Designing an antibody Fv against a PqqD family chaperone

The target was an archaeal PqqD family peptide modification chaperone, or possibly one domain of it: MLFRTGIYFQRPRALGEEHHGGDRVGVLFMVFRKKKAEPSISPERFAKSVPVVNPILKFEEDSNGLITIVVPLSKSSWLGKVVDTPESKKVKLDEIGSKVWKRFDGKTDISAITEWMKKEFMITQREAEISLSLFIRKLMEKRFIALLVPPPKPGTQEALSEIDRLKRELKELEKAYRKKKIDDETYRTLTDRYNRVIADLQKGEPVAEGSRY

The starting Fv, numbered sequentially along each chain, was: VH: DVQLQESGPSLVKPSQTLSLTCSVTGDSITSDSWSWIRKFPGNRLEYMGYVDYDGEIVYNPSLKSRISITRDTSKNQYYLDLNSVTTEDTATYYCANIFDGYWGQGTLVTVSA VL: DIVLTQSPATLSVTPGNSVSLSCRASQSVSSLLHWYQQKSHESPRLLIKYADQLASGIPSRFSGSGSGTDFTLSINSVETEDFGMYFCQQLGFRTHTFGGGTKLEIK

Modelled complex:
């Protein structure tokens, strides 16, 4: 049994077209963009990003404070016709990963978690940054968390790219709603939020063709 | 590319202070963590200490009474002073950025009368 | 202090065969462990960073695994240029200690 900054090396196979409903605004904003090609997020924007736990996950805490993440398995697996497929997969976090996992409250940004780690584990700034970034990267690869990335400055090329991405996500959100994968309240809340962010990003100088890029 | 180069004396007498300079090019010493490491005869490696990019300095406890690490950000250099040396301090001394794995070529320092 | 114990101290292998080198930490270092190769009169060369990430320019016959306290460096189909010393180093908790090394030599 491998224990690291908190994750077994096996990835869940629960990659699907399904979107989970509820009040998980930040996760929908980031998690639905799973084809991670390459947006570069500046170090400043990364540090101000807020980790958010994927709402489909459950987790258990033992008497020593160690977290086990419970990942529901999809019944639509091609091999799911085999008898006795497990209903969930469990991923154990080690002591450090468990403590850091509890800091993912959807409100605390990466820079604040880094400062907390320096004090909690008596480590240097560079050590905290590396440890946290490795942990976050592994959790994002498994789709256990998403990042709420602060918006780019209005009027920049980064802002234009973000507007295009948000419009694509609104389209996917509508598809999920029509397929009843999210409830009415979630759909309205997210739609309102996406439209507000788009409007805020458009407040900058109007973009000319060929724009300032 | 990041490059590190050690400079300083190759021979030091017992009881004196060993002083070395690491010159860094290709990156600012305020953007990462910078270490001193030594290799004894017999192939044993020992970390000595480091300066983190925010200026915090950390020493190997076994050396804490004799070691000093400082930096000069305007010259992009950092320094090692090891006081009260003995023949047991004879080693090849390296400067390094261990998080990314960049090492200087090393400089042999012999402590002998 | 965190002690890294490498085993075996010496490993004799015929080129073409595969080997595994062990590094064991006295307490968990999570994934904060590097593997280095050092040949005579050269500086250490980073092979594997953070337990399992292949460093830039390193052949894919090298791989790393493990977390916590038990770590392994594997070399598939050892080549003649692979002989030399191998060290692990942990990078956490304000200490950056090294293992004692494993010498890989021709059988």
């Amino acid at each position: 049994m491998l224990f690291r900054t908190g994750i077994y090396f096996q990835r869940p196979r629960a990659l699907g077209e399904e979107h989970h409903g509820g009040d998980r605004v930040g996760v929908l904003f980031m998690v639905f963009r799973k084809k991670k090609a390459e947006p570069s997020i500046s170090p400043e924007r990364f540090a101000k990003s807020v980790p958010v736990v994927n709402p489909i996950l459950k987790f258990e805490e033992d008497s020593n404070g160690l977290i086990t993440i419970v990942v529901p398995l999809s019944k639509s697996s091609w091999l799911g016709k085999v008898v006795d497929t497990p209903e969930s997969k469990k991923v154990k976090l080690d002591e450090i990963g468990s403590k850091v996992w509890k800091r993912f409250d959807g409100k605390t940004d990466i820079s604040a978690i880094t400062e907390w780690m320096k004090k909690e584990f008596m480590i240097t700034q560079r050590e905290a940054e590396i440890s946290l970034s490795l942990f976050i990267r592994k959790l994002m690869e498994k789709r256990f968390i998403a990042l709420l990335v602060p918006p780019p400055k209005p009027g920049t090329q980064e802002a234009l790219s973000e507007i295009d991405r948000l419009k694509r996500e609104l389209k996917e959100l509508e598809k999920a709603y029509r397929k009843k994968k999210i409830d009415d309240e979630t759909y309205r809340t997210l739609t309102d939020r996406y439209n507000r962010v788009i409007a805020d990003l458009q407040k900058g100088e109007p973009v000319a063709e060929g724009s300032r890029y | 590319d990041v490059q590190l180069q050690e400079s300083g004396p190759s021979l030091v007498k017992p009881s004196q202070t060993l002083s070395l300079t690491c010159s860094v090019t290709g990156d600012s010493i305020t953007s990462d963590s910078w270490s001193w490491i030594r290799k004894f005869p017999g192939n044993r490696l020992e970390y000595m200490g480091y300066v983190d990019y925010d200026g915090e300095i950390v020493y190997n406890p076994s050396l804490k009474s004799r070691i000093s690490i400082t930096r000069d950000t305007s010259k992009n250099q950092y320094y090692l002073d090891l006081n009260s040396v003995t023949t047991e301090d004879t080693a090849t001394y390296y400067c390094a950025n261990i998080f990314d794995g960049y090492w200087g070529q090393g400089t042999l320092v012999t402590v002998s009368a | 202090d965190i002690v890294l114990t490498q085993s075996p101290a010496t490993l004799s292998v015929t080129p073409g065969n595969s080997v595994s080198l062990s590094c064991r930490a006295s307490q968990s270092v999570s994934s904060l462990l590097h593997w280095y190769q050092q040949k005579s009169h050269e500086s250490p060369r980073l092979l594997i960073k953070y337990a399992d990430q292949l460093a830039s320019g390193i052949p894919s016959r090298f791989s790393g695994s493990g977390s916590g306290t038990d770590f392994t460096l594997s070399i598939n189909s050892v080549e003649t240029e692979d002989f030399g010393m191998y060290f692990c180093q942990q990078l956490g908790f304000r200490t950056h200690t090294f293992g004692g090394g494993t010498k890989l030599e021709i059988k």

All structures and binding outcomes described here were predicted by computation, and none was measured in an assay.

The first candidate changed heavy-chain Phe99 to Tyr, light-chain Tyr50 to Trp, light-chain Leu91 to Ile and light-chain Phe93 to Asn. It was strongly disfavored by the calculation. In the starting design, Phe99 lay against the target's Arg126 and Ile130, Tyr50 against its Ile130 and Leu134, and Phe93 against its Ile96, while Leu91 only grazed its Glu127. The candidate had no reliable bound structure, and the loss could not be assigned to any one edit. The starting sequence remained the working design.

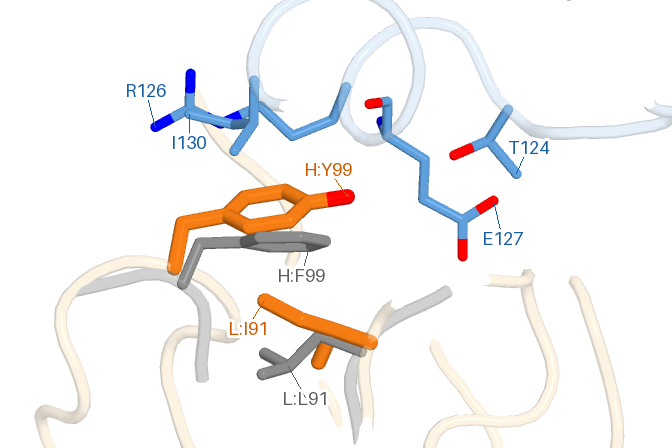
Heavy-chain Phe99 to Tyr and light-chain Leu91 to Ile are overlaid on the earlier pose, with old side chains gray, new ones orange, and target Thr124, Arg126, Glu127 and Ile130 blue. Dashes in these pictures mark polar contacts in a single prediction; the text counts only contacts that most of the models share.

The second candidate carried heavy-chain Phe99 to Tyr alone. The modelled interaction became much weaker, and the edit was dropped. Tyrosine adds only a hydroxyl to the ring that had rested on the target's Arg126 and Ile130, but that group needs room and a hydrogen-bond partner. It may have found neither, although no dependable pose was available to confirm this.

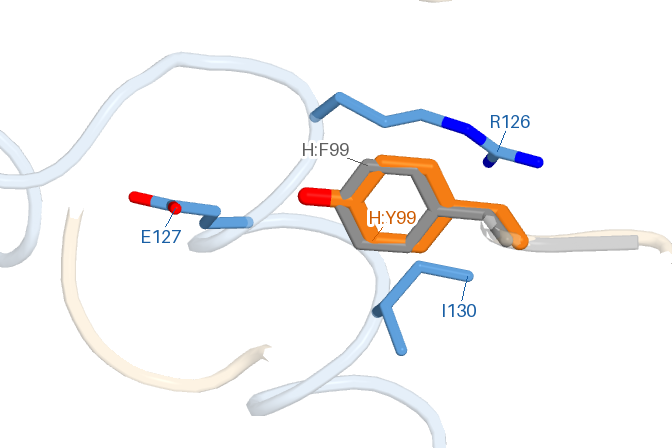
Heavy-chain Phe99 to Tyr is overlaid on the earlier pose beside target Arg126, Glu127 and Ile130.

Light-chain Leu91 to Asp came next, and the calculation heavily disfavored it. The leucine, in CDR-L3, had made only marginal contact with the target's Glu127, and the variant could not be placed with confidence. A carboxylate may have been repelled by that glutamate, or the leucine may have been needed to support its own loop. Leu91 was retained.

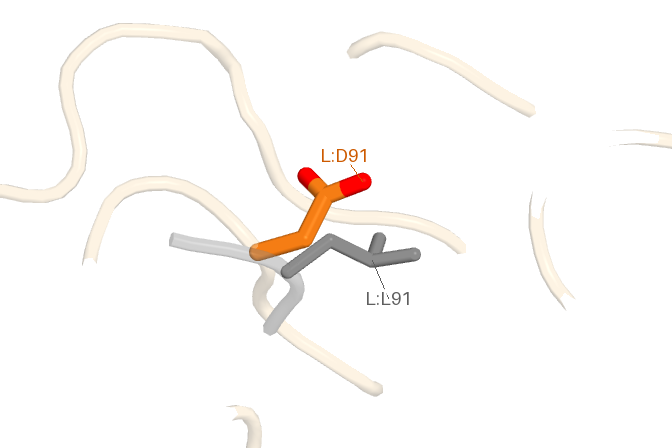
Light-chain Leu91 to Asp is overlaid on the earlier pose, with no target residue near enough to be drawn.

The fourth candidate combined heavy-chain Glu56 to Asp with light-chain Ser30 to Phe, Leu91 to Val and His96 to Ala. The modelled interaction weakened sharply, and all four edits were discarded. Ser30 had no persistent target contact, and Glu56 and Leu91 only brushed the target's Thr124 and Glu127, respectively. His96, however, had hydrogen-bonded to that same Glu127, which an alanine side chain cannot do. Losing this bond was a plausible cause, but it was not tested separately and no trustworthy pose emerged.

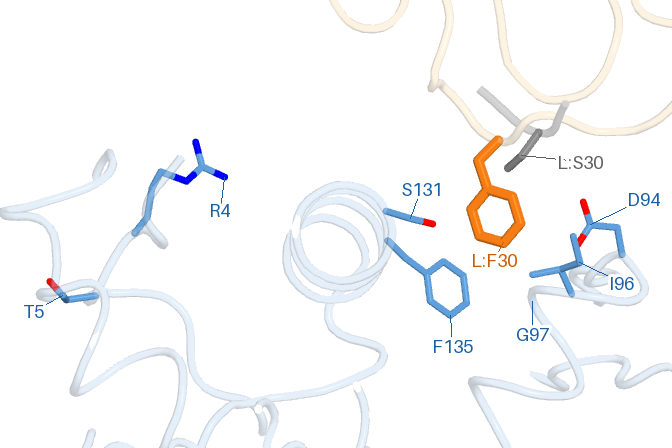
Light-chain Ser30 to Phe is shown with nearby target residues, including Asp94, Ile96 and Phe135.

Heavy-chain Tyr50 to Ile was also strongly disfavored by the calculation. This CDR-H2 tyrosine had leaned on the target's Thr124 and hydrogen-bonded to its Glu127. Isoleucine is shorter and has no polar tip, so the result suggested that the position needed a side chain able to reach the carboxylate and pair with it. The variant's binding mode was unresolved, and the tyrosine stayed.

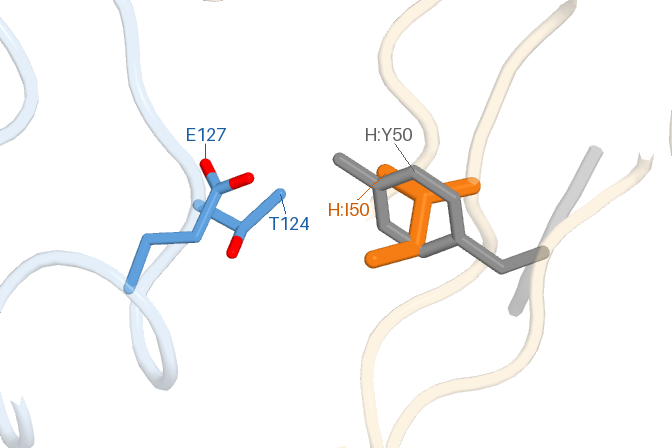
Heavy-chain Tyr50 to Ile is shown with target Thr124 and Glu127.

With light-chain Ser31 changed to Trp, the modelled interaction got far weaker. The serine had no consistent contact with the target, so no lost contact explained the result, and the variant gave no reliable pose. The large indole may simply not have fitted, since a residue that touches nothing does not necessarily have room to grow. The edit was set aside.

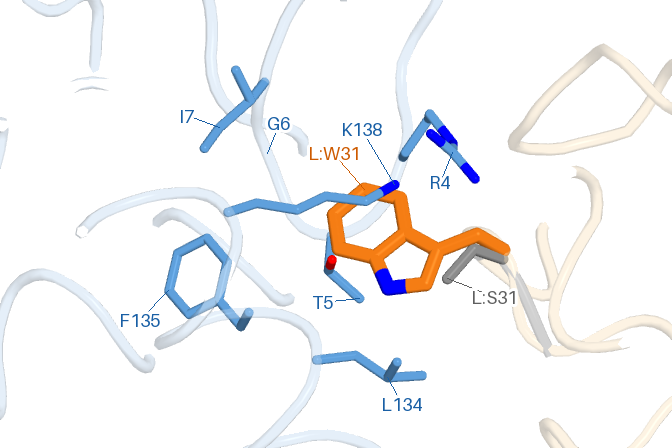
Light-chain Ser31 to Trp is overlaid on the earlier pose near target Leu134, Phe135 and Lys138.

The seventh candidate changed light-chain Arg94 to His and was disfavored by a wide margin in the calculation. The arginine had lain along the target's loop of Met122, Ile123 and Thr124, and its backbone had hydrogen-bonded to the target's Glu127. Histidine keeps the backbone groups but is shorter, stiffer and mostly uncharged, so it probably could not cover the loop in the same way. No convincing complex was predicted, and Arg94 was kept.

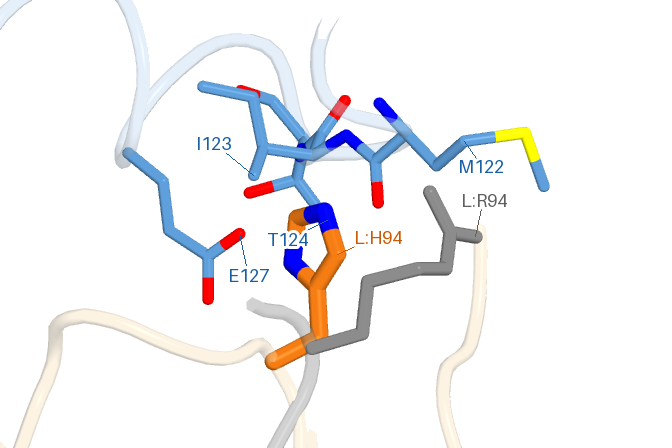
Light-chain Arg94 to His is overlaid on the earlier pose beside target Met122, Ile123, Thr124 and Glu127.

Light-chain Ser30 to Tyr left the modelled interaction about the same. Where the serine had made no lasting contact, the ring settled against the target's Asp94 and Ile96, and elsewhere heavy-chain Tyr53 gained a hydrogen bond to the target's Gln125. The position evidently had room for a large side chain, but the added contacts brought no clear predicted benefit. The working design was unchanged.

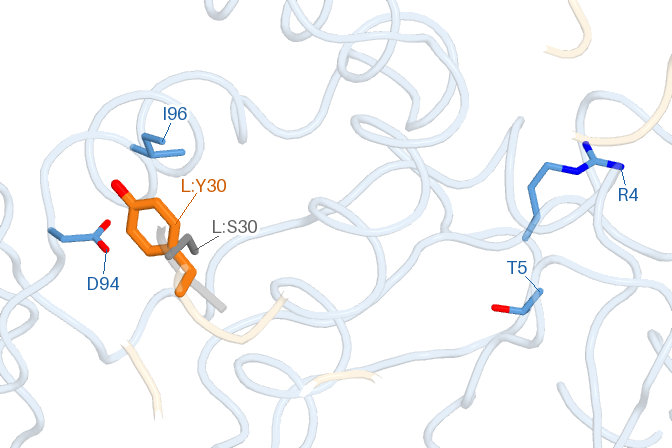
Light-chain Ser30 to Tyr is shown with target Arg4, Thr5, Asp94 and Ile96.

The ninth candidate, light-chain Tyr50 to Met, gave a much weaker modelled interaction and was not adopted. The CDR-L2 tyrosine had covered the target's Ile130 and Leu134, hydrophobic neighbors on one face of a helix. Methionine is also hydrophobic, but it is narrow and flexible. With no dependable pose to inspect, the likely reading was that this patch suited the particular size and flat shape of tyrosine.

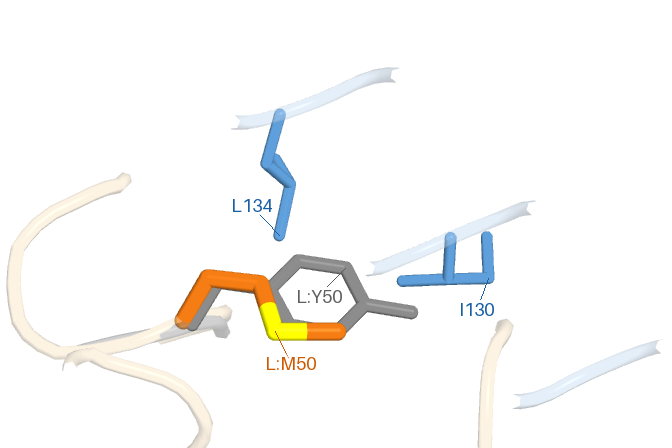
Light-chain Tyr50 to Met is overlaid on the earlier pose beside target Ile130 and Leu134.

The calculation strongly disfavored heavy-chain Tyr50 to Gln, and the working design again kept its tyrosine. Unlike the isoleucine tried earlier, glutamine can donate hydrogen bonds, yet it too yielded no credible complex. Polarity alone was apparently insufficient. A short, neutral amide may have been unable to replace the tyrosine's bond to the target's Glu127 or its contact with the target's Thr124.

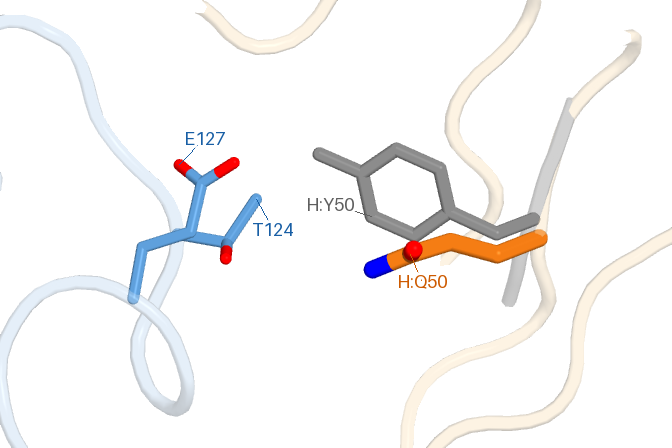
Heavy-chain Tyr50 to Gln is overlaid on the earlier pose beside target Thr124 and Glu127.

The eleventh candidate changed light-chain Leu32 to Met, and the modelled interaction got stronger. The CDR-L1 leucine had only skimmed the target's Ile130 and Leu134, whereas the methionine rested against its Ile130 and Ser131. A longer, unbranched side chain probably closed a gap against the helix. Light-chain Phe93 also gained contact with the target's Ile123, while heavy-chain Ser33 lost contact with the target's Arg126 and heavy-chain Asp52 lost a hydrogen bond to the backbone of the target's Gln125. This candidate became the working design.

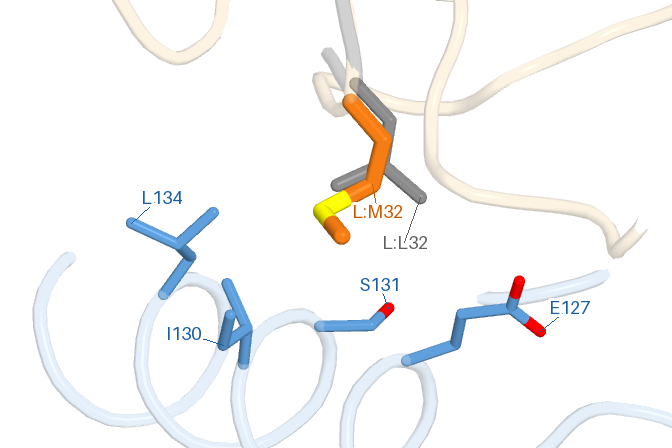
Light-chain Leu32 to Met is shown with target Glu127, Ile130, Ser131 and Leu134.

Onto that design went heavy-chain Asp32 to Trp and light-chain Tyr50 to Trp, Leu91 to Lys and Phe93 to Ala. The calculation heavily disfavored the combination. It removed the salt bridge from Asp32 to the target's Arg126, enlarged the ring over the target's Ile130 and Leu134, removed the ring against its Ile123, and put a charge at a position that had scarcely met its Glu127. Any of these could have mattered, and no reliable pose distinguished among them. None was carried forward.

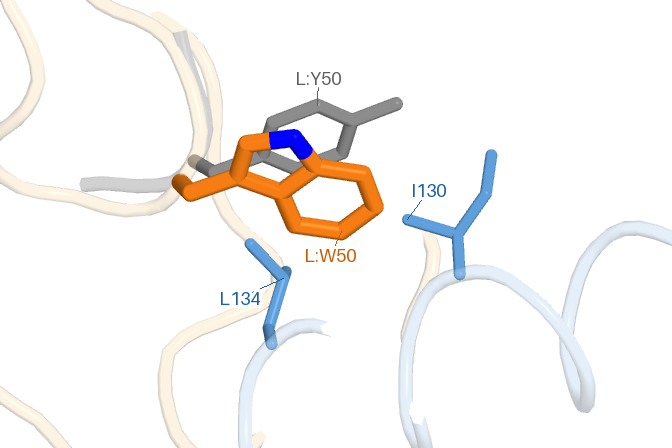
Light-chain Tyr50 to Trp is overlaid on the earlier pose beside target Ile130 and Leu134.

Light-chain Gly92 to Met was favored by the calculation. Lacking a side chain, the glycine had made only faint contact with the target's Ile123 and Glu127. The methionine reached its Ile96 and Ser131, probably filling empty space with nonpolar surface, and light-chain Ser28 also came to rest on that isoleucine. In exchange, heavy-chain Asp52 lost its hydrogen bond to the backbone of the target's Arg126, heavy-chain Tyr53 no longer lay against the target's Glu129, and the backbone of light-chain Arg94 released the target's Glu127. Met92 joined Met32 in the working design.

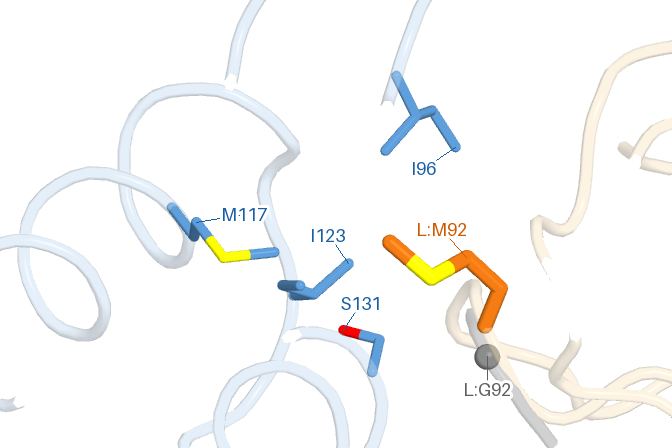
Light-chain Gly92 to Met is shown with target Ile96, Met117, Ile123 and Ser131.

The fourteenth candidate, light-chain Ser30 to Gln, was neither clearly favored nor disfavored by the calculation. The serine by then lightly touched the target's Asp94 and Ile96. Glutamine hydrogen-bonded to the former and lay against the latter, but light-chain Ser28 lost its own contact with that isoleucine. As with tyrosine here, new contacts gave no clear advantage, perhaps because they lay at the solvent-exposed edge of the interface. Ser30 remained.

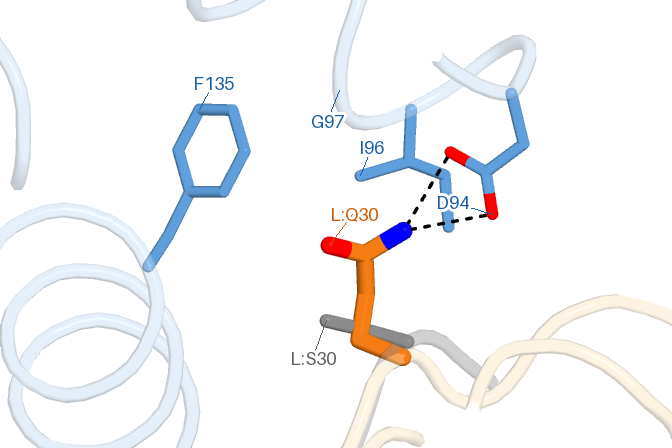
Light-chain Ser30 to Gln is shown with target Asp94, Ile96, Gly97 and Phe135.

Changing heavy-chain Tyr53 to Arg made little difference to the modelled interaction. The tyrosine had rested on the target's Arg126 and hydrogen-bonded to its Glu129. Arginine formed a salt bridge with the glutamate but gave up the other contact, and the gain and loss may have roughly cancelled. The edit was not taken into the working design.

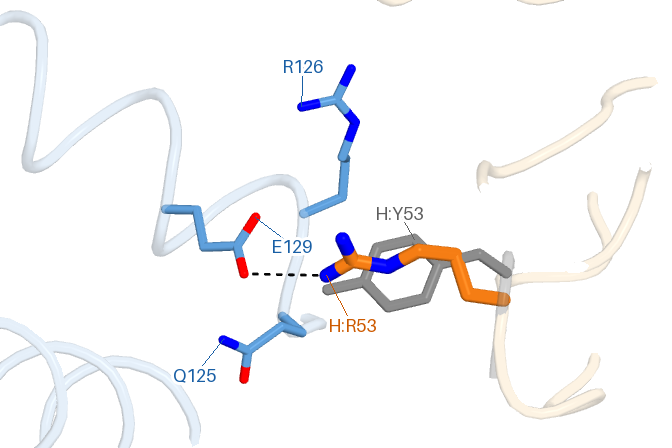
Heavy-chain Tyr53 to Arg is shown with target Gln125, Arg126 and Glu129.

The sixteenth candidate made four heavy-chain edits: Tyr50 to Lys, Asp52 to Glu, Tyr53 to Arg and Ile98 to Ser. The modelled interaction became stronger, and this became the working design. Lys50 replaced the tyrosine's hydrogen bonds to the target's Thr124 and Glu127 with a salt bridge to that glutamate. Its length and charge may have supplied what isoleucine and glutamine lacked. Glu52 lay against the target's Thr124 and hydrogen-bonded to it, where the shorter aspartate had been left barely in contact. Arg53 again paired with the target's Glu129 and now also rested on its Arg126. Neither residue at position 98 had a steady target contact.

There were possible costs, since Glu52 sat near the like-charged target Glu127, and Arg53 near the like-charged target Arg126. Heavy-chain Asp32 lost its salt bridge to that arginine, and light-chain Phe93 left the target's Ile96. Light-chain Arg94 gained contact with the target's Met122 and Ile123 but lost a hydrogen bond to the methionine's backbone. Only Arg53 had been tried alone, with no clear effect, so the improvement could be credited only to the set.

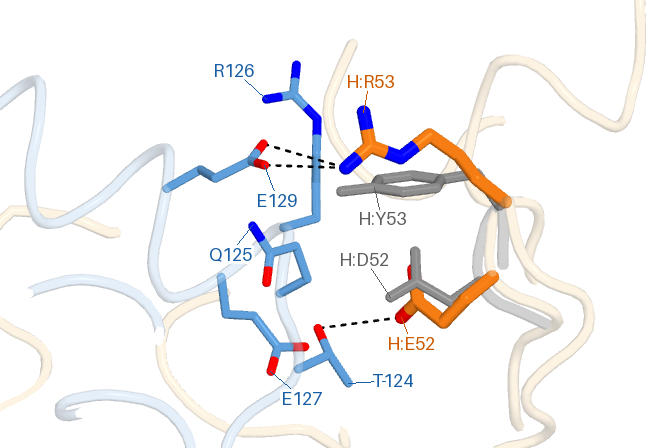
Heavy-chain Tyr53 to Arg and Asp52 to Glu are shown with target Thr124, Gln125, Arg126, Glu127 and Glu129.

That candidate was the best overall, with light-chain Met32 and Met92 and heavy-chain Lys50, Glu52, Arg53 and Ser98. Its interface was predicted with confidence, and its modelled interaction was far stronger than that of the starting design.

Its sequence was: VH: DVQLQESGPSLVKPSQTLSLTCSVTGDSITSDSWSWIRKFPGNRLEYMGKVERDGEIVYNPSLKSRISITRDTSKNQYYLDLNSVTTEDTATYYCANSFDGYWGQGTLVTVSA VL: DIVLTQSPATLSVTPGNSVSLSCRASQSVSSMLHWYQQKSHESPRLLIKYADQLASGIPSRFSGSGSGTDFTLSINSVETEDFGMYFCQQLMFRTHTFGGGTKLEIK

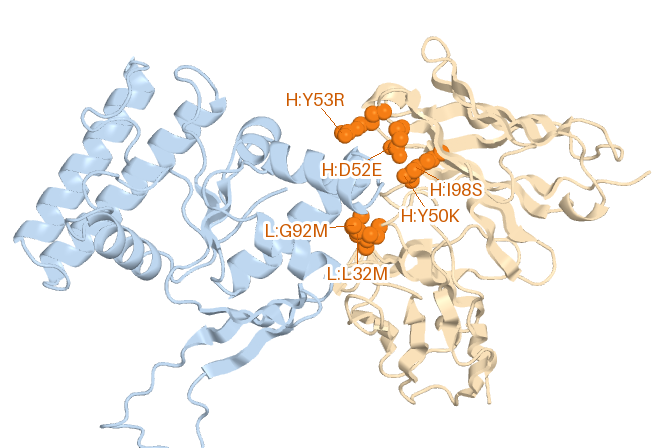
The final complex is shown with the target pale blue, the binder pale orange and the side chains that differ from the start as orange spheres.

Against this target, the predictions favored close nonpolar packing around Ile96, Ile130, Ser131 and Leu134. Heavy-chain Phe99 and light-chain Tyr50 supplied rings that resisted even modest substitution, and methionines at light-chain positions 32 and 92 each helped where the original residue had barely reached. The target's loop from Met122 to Thr124 was covered by light-chain Phe93 and a long Arg94, with heavy-chain Glu52 bonding to the threonine.

The favored design also met the target's charges with complementary groups. Target Glu127 paired with heavy-chain Lys50 and light-chain His96, and target Glu129 with heavy-chain Arg53, although tyrosine had served about as well there. Target Lys138 paired with light-chain Asp52 and Ser31, and target Asp94 with light-chain Ser28, but the value of those bonds was not isolated. The predictions argued against a hydroxyl on heavy-chain Phe99, a short neutral residue at heavy-chain position 50, and, in the light chain, tryptophan at 31, methionine at 50, aspartate at 91 or histidine at 94. Enlarging light-chain Ser30 added contacts without a clear predicted gain.